Fitting a minibinder to a bacterial DUF5615 protein

A phenylalanine juts from a helix of the target, a bacterial DUF5615 domain-containing protein, offering a broad, oily ring to whatever settles beside it. Here that neighbour is a 73-residue minibinder. Every structure and binding outcome below comes from computational prediction, and none is measured.

Target sequence: MNFLVDVHLPITLSKFLSNQEGCIAIHVNQILQKWNTTDAEICKYADENDMVVITKDQDFKDSHFVNKTPKKIIRITLGNISNNDLVSVFMKNFFLILQMSSKEAFYLEIGKERITSIG

Starting binder: QNFFYLDMSMKDLDKLVEAARQAYRDAKARGLSGLEADREVYKAMRRVSPTPFTMENGRNAVKALDMGYMLNQ

Modelled complex:
């Protein structure tokens, strides 16, 4: 399963995911223009490489539903959270993330009180 | 088409994770593997799930546990 971690999320998350068997994770700063990577460039890269975009940004959510890109997205609405706690949330939810891997398109939201999937 | 496949509180998720951890440890102690381990984990998670739970969910939980996920500290 391939992940593209948005610039507003820590490189620590991409390292955690990359250490998992059968997973590749890339932070946007590692492979695209660090300062000028647009949302459209992120969506295009992710869909071309069958990657799940991980983001906090509502713009990616809106684009998923309106423009049908990125095809696969995990949105984090956890507020202020340490890097270690963020990794722990992904560890706890990883079986649900694996469940989504069989889908051609999905939206998964991980919030403080609820986890929701559409798609 | 907008419909929910999953909508779960974090409290319910915590219960599912703990049920999966316990069933996984018990299955490994019994020497179960493959579909038998998956089935035991599925049965444990289904017992505490507030929504219908599939065998595929159980397989994914075992896969995550085999990779060391959900076993934090």
């Amino acid at each position: 399963m391939n992940f593209l971690v948005d610039v507003h999320l820590p490189i620590t998350l991409s390292k955690f995911l990359s250490n998992q068997e059968g997973c590749i994770a890339i932070h946007v700063n590692q492979i695209l223009q660090k300062w000028n990577t647009t949302d459209a460039e992120i969506c295009k890269y992710a869909d071309e490489n069958d990657m799940v975009v991980i983001t906090k940004d509502q713009d990616f959510k809106d684009s998923h539903f309106v423009n049908k890109t990125p095809k696969k997205i995990i949105r984090i609405t956890l507020g202020n959270i340490s890097n270690n706690d963020l990794v722990s949330v992904f560890m706890k939810n990883f079986f649900l993330i694996l469940q989504m891997s069989s889908k051609e398109a999905f939206y998964l939201e991980i919030g403080k009180e609820r986890i929701t999937s559409i798609g | 088409q907008n419909f929910f496949y999953l909508d779960m509180s974090m409290k319910d998720l915590d219960k599912l994770v703990e049920a999966a951890r316990q069933a996984y440890r018990d299955a490994k102690a019994r020497g179960l593997s493959g579909l038998e381990a998956d089935r035991e984990v599925y049965k444990a998670m289904r017992r505490v799930s507030p929504t219908p739970f599939t065998m595929e969910n159980g397989r994914n939980a075992v896969k995550a546990l085999d990779m060391g996920y959900m076993l934090n500290q």

The phenylalanine is target F95, and binder residues L13, M45, A61, A64 and M70 gather around it. Nearby, a binder strand pairs with the target's strand at I115 and S117. Each trial alters the parent sequence, meaning the best design so far, and is compared with it.

Trial 1 combines D7W and L13T. Binder D7 forms a salt bridge with target R114 and a hydrogen bond with T116, while binder L13 rests against target K92 and F95. The variant is predicted to bind more weakly and is dropped. The model cannot place it reliably. Losing a charge pair or shrinking a hydrophobic side chain could each be responsible.

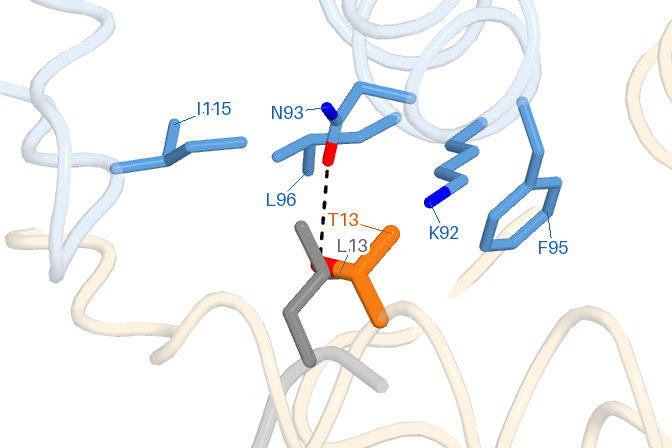
L13T beside target K92, F95 and I115, with the old side chain gray, the new one orange and target residues blue. Dashes in these pictures mark polar contacts in a single prediction; the text counts only contacts that most of the models share.

Trial 2 pairs M8Q with L13E. Binder M8 makes a backbone hydrogen bond with target I115, and L13 again starts against target K92 and F95. The pair falls far behind in the prediction and is discarded. No dependable binding geometry emerges. A charge beside the aromatic ring is a plausible cause, though the glutamine may share the blame.

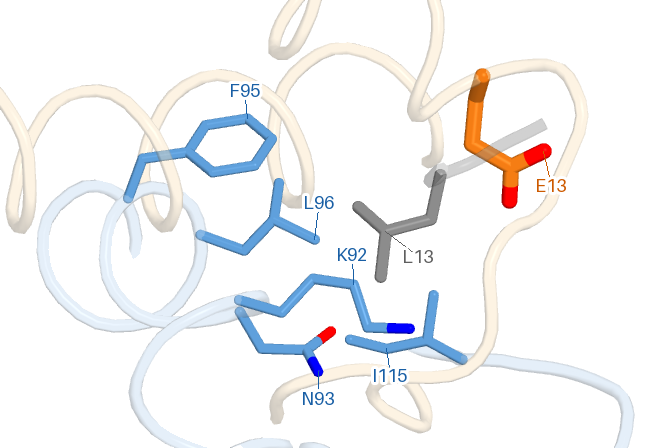
L13E laid onto the parent's pose, near target K92, F95 and I115.

Trial 3 makes F53Y, at a binder loop residue with no consistent target contact. Predicted binding is about the same, and the parent sequence stays. The tyrosine finds no lasting partner either, which may be why its hydroxyl matters little, even though some contacts elsewhere fade.

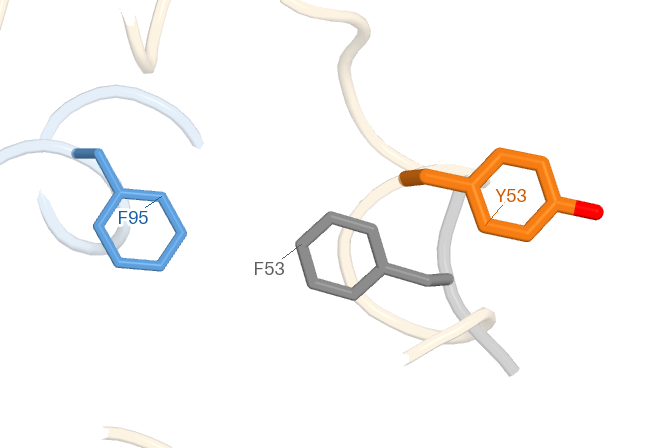
F53Y shown with target F95.

Trial 4 makes Y69L in another binder loop. The tyrosine lies against target F16, Q20 and F94 and hydrogen bonds to Q20. This variant is predicted to bind more tightly and becomes the parent sequence. Leucine gives up target Q20, keeps F16 and F94, and adds M91. Those partners are all nonpolar, so a compact hydrocarbon side chain probably suits them better than a ring with a polar tip.

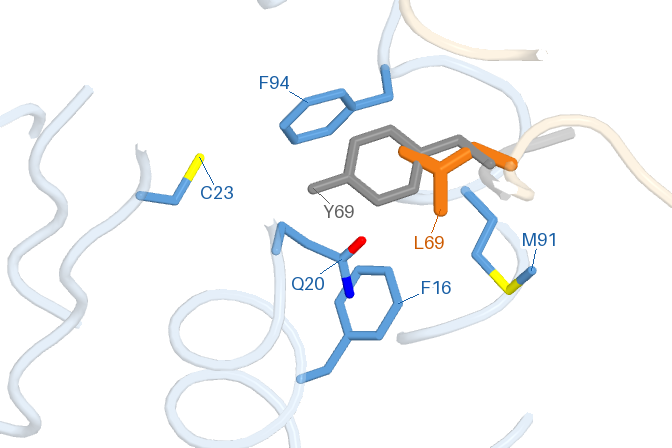
Y69L among target F16, Q20, M91 and F94.

Trial 5 makes M67K in the binder's third helix, where methionine now touches target Q20 and F94. The predicted effect is strongly negative, so methionine stays. The model settles on no trustworthy arrangement for the complex. Lysine is similarly long and flexible, but its charged tip may be costly to pull out of water at this spot.

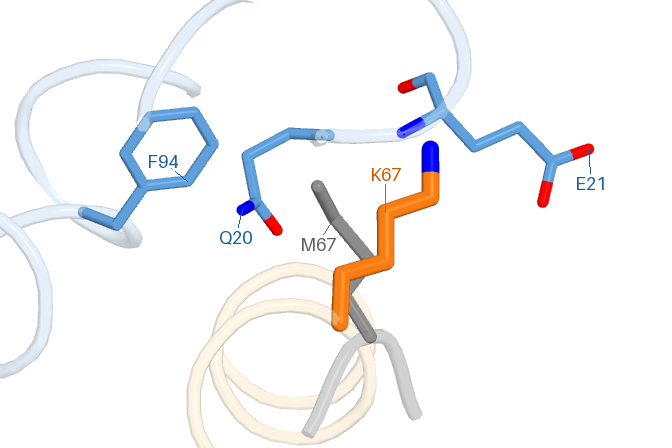
M67K laid onto the parent's pose, near target Q20, E21 and F94.

Trial 6 makes A20I in the binder's first helix, where alanine has no regular contact with the target. The variant comes out far ahead in the prediction, and the change is kept. Isoleucine reaches target F95, and binder L16 now meets that ring too. Binder F4 and L13 also gain contacts with target M100 and I115, respectively. The larger side chain likely fills a gap beside the ring and helps seat the surrounding interface.

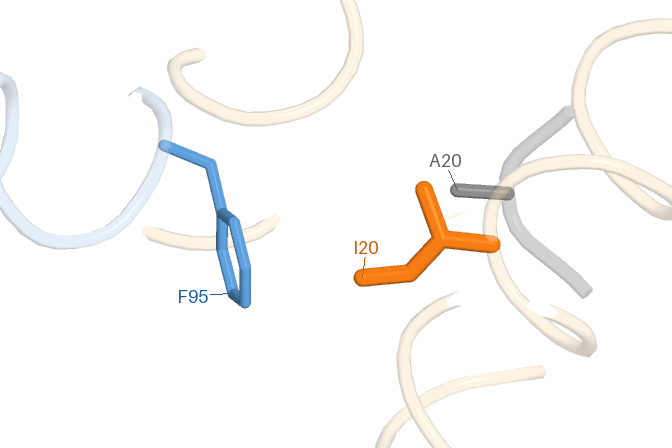
A20I shown with target F95.

Trial 7 combines L35E and N57S. Binder L35, in the second helix, has no persistent target partner, while N57, in the third, touches and hydrogen bonds to target Q99. By the model, this design is more likely to bind, and both changes join the parent sequence. Serine keeps the hydrogen bond, and the glutamate stays out of the interface. Target Q99 now nestles against binder F4 and less against binder E56. A smaller polar residue may fit better, or glutamate may improve the binder's surface; the trial cannot separate the two.

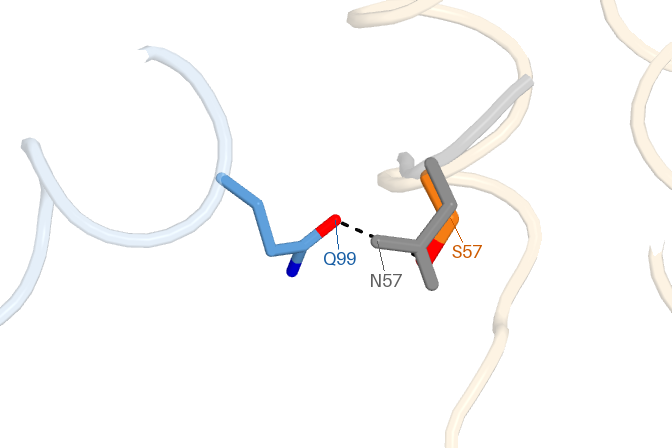
N57S shown with target Q99.

Trial 8 makes A61L in the binder's third helix, where alanine only grazes target F95. The variant is predicted to bind much more weakly and is set aside. Its position on the target is uncertain, so no new contacts can be read. Leucine probably needs more room than this position offers.

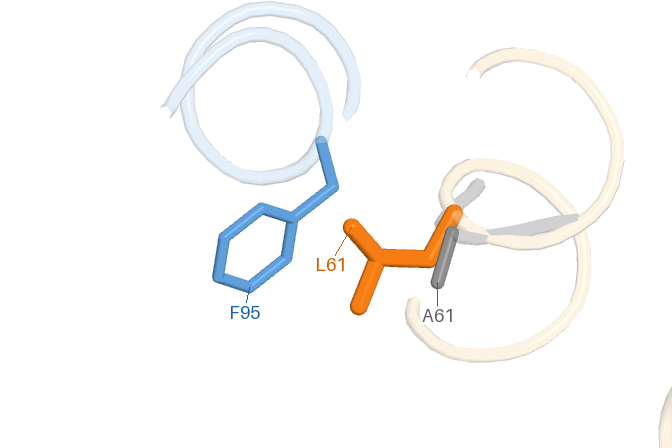
A61L laid onto the parent's pose, beside target F95.

Trial 9 joins M8V with N60D. Binder M8 pairs through its backbone with target I115, and binder N60 touches target L98 and hydrogen bonds to Q99. The prediction puts this pair far behind, and neither change is kept. Valine preserves the backbone bond, while aspartate contacts target L98 and Q99 and bonds to the latter's backbone. Binder N2 loses target K103, however, and binder F3 loses target I118 and G119. Either the branched valine or the new charge might unsettle that end of the binder.

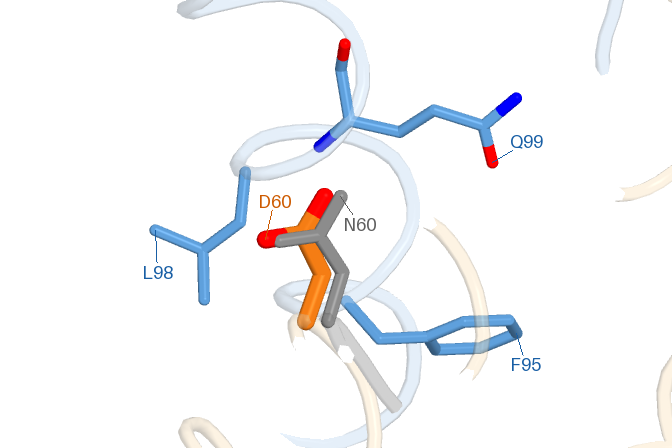
N60D near target F95, L98 and Q99.

Trial 10 makes L6H on the binder strand. Leucine leans on target L96 while its backbone pairs with target S117. The model rates the variant far less likely to bind, so leucine remains. The backbone bond survives, but the L96 contact disappears, as do links from binder F4 and N60 to target Q99. Strand pairing here seems to need the support of a hydrophobic side chain, which the more polar histidine supplies poorly.

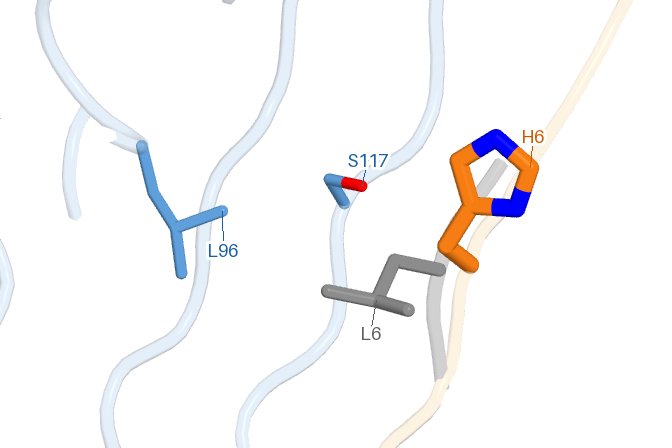
L6H beside target L96 and S117.

Trial 11 combines K63W and M70E. Binder K63 lies along target L98. Binder M70 touches target K92 and F95 and makes a backbone hydrogen bond with target M91. The predicted effect is large and negative, and the parent sequence stands. Tryptophan reaches target F94 as well as L98, but the glutamate holds no lasting contact. Losing hydrophobic cover for target F95 is a likely cost, although the bulky tryptophan could also hurt.

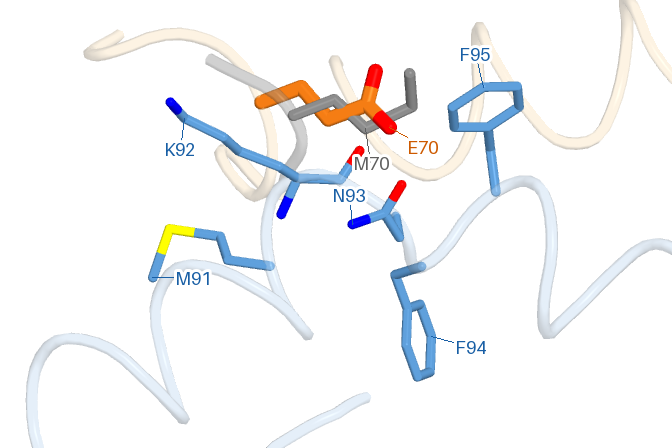
M70E near target M91, K92 and F95.

Trial 12 makes A64L in the binder's third helix, where alanine sits against target F94 and F95. Predicted binding is much weaker, and the change is dropped. Leucine keeps both rings and adds target L98, yet binder N2, F4 and Y5 lose links to target K103, G119 and I118, respectively. The extra bulk may act as a wedge, gaining contact locally while lifting the strand away.

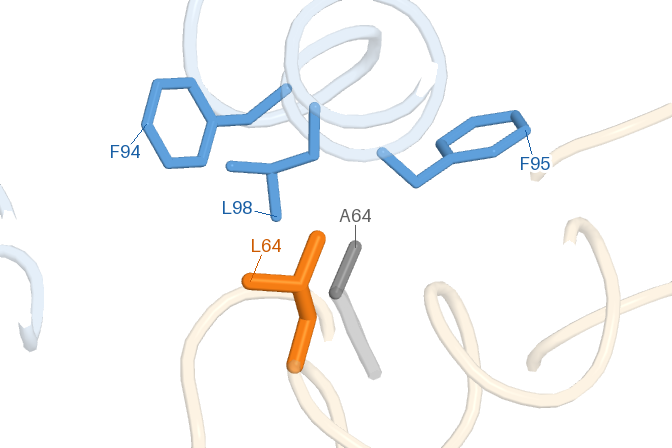
A64L among target F94, F95 and L98.

Trial 13 makes K63F alone, replacing the binder lysine that lies along target L98. It comes out far behind in the prediction, so lysine stays. Phenylalanine still touches L98, but binder A64 and M67 lose target F94, and binder L13 shifts from target I115 to K92. A rigid ring may displace the helix, which suggests that the earlier tryptophan could have been harmful too.

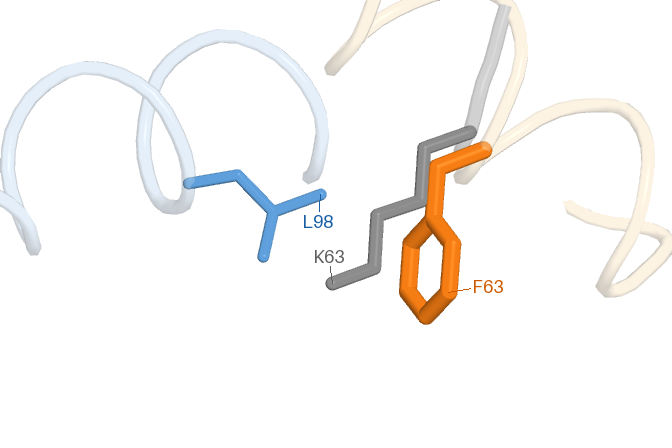
K63F shown with target L98.

Trial 14 makes Q1Y at the binder's amino terminus, which has no settled contact with the target. The predicted effect is neutral, and glutamine is retained. Tyrosine also stays unengaged, probably because this tip lies outside the interface. The hydrogen bond from binder N60 to target Q99 drops out without evident cost.

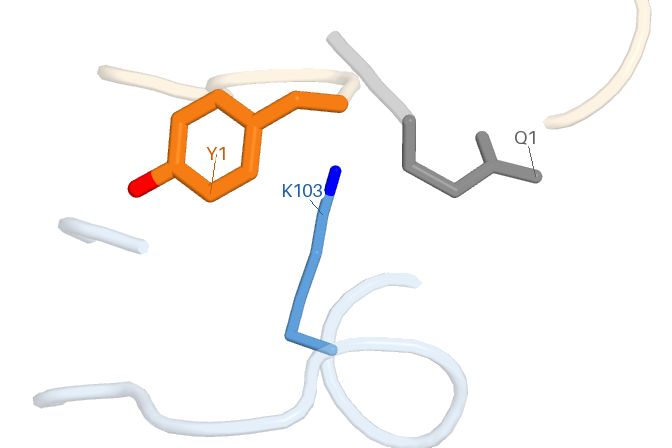
Q1Y shown with target K103.

Trial 15 makes M70L, at the binder loop residue that touches target K92 and F95 and bonds to the backbone of M91. The two designs are about level in the prediction, so the parent sequence is unchanged. Leucine keeps the backbone bond and the F95 contact, while binder L13 takes over target K92. Another hydrophobic residue of similar size apparently does the same job.

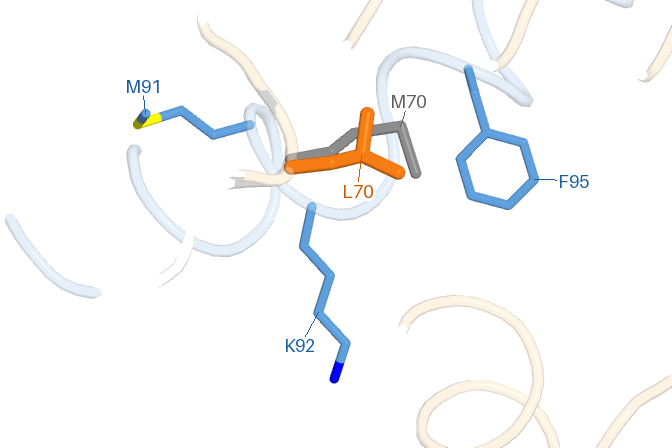
M70L beside target M91, K92 and F95.

Trial 16 makes L69W, replacing the binder leucine that meets target F16, M91 and F94. The variant is predicted to bind more weakly and is not kept. Tryptophan retains those partners and adds target Q20 and F90, so the contacts alone do not explain the result. Since tyrosine also trails leucine here, this patch may accommodate a compact side chain more comfortably than a large ring.

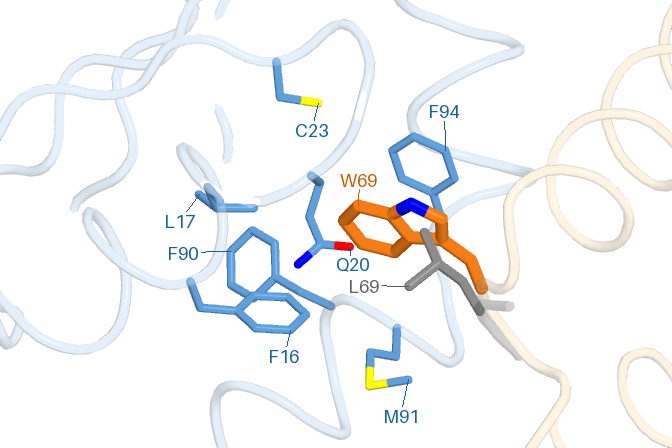
L69W among target F16, Q20, F90, M91 and F94.

The best design overall carries A20I, L35E, N57S and Y69L. It comes out far ahead of the start in the prediction, and its interface is modelled with confidence.

Final binder: QNFFYLDMSMKDLDKLVEAIRQAYRDAKARGLSGEEADREVYKAMRRVSPTPFTMESGRNAVKALDMGLMLNQ

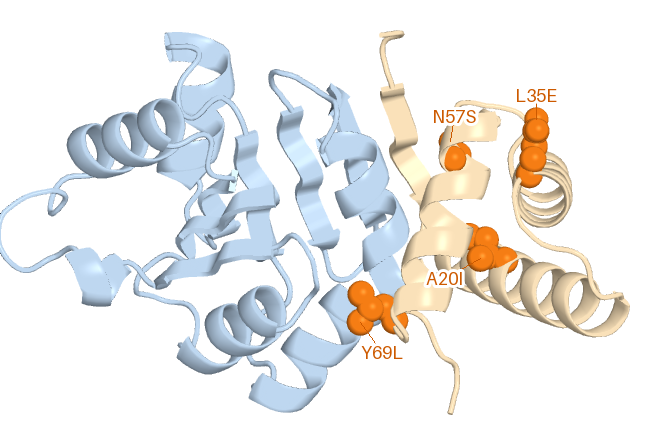
The whole final complex, with the target pale blue, the binder pale orange and side chains that differ from the start as orange spheres.

The predictions favor a binder that surrounds target F95 with well-fitted hydrophobic side chains: isoleucine at binder position 20, supported by L16 and M45, and methionine or leucine at 70. On the neighbouring patch of target F16, M91 and F94, they favor leucine at binder position 69, with methionine alongside at 67. They also favor a binder strand paired with target I115, S117 and G119, with binder L6 covering target L96. The best design keeps binder L13 against target I115, salt bridges from binder D7 and D14 to target R114 and K92, and polar binder residues 56, 57 and 60 around target Q99, though no trial isolates their contributions.

By the model, binder positions 61 and 64 are best left small, and the things to avoid are aromatic rings at 63 and 69, histidine at 6 and lysine at 67. Negative charges at 13, 60 and 70 are suspect too, but appear only in paired changes. Added bulk is favored where it seems to fill a gap, as at position 20, and touching more of the target does not by itself improve predicted binding.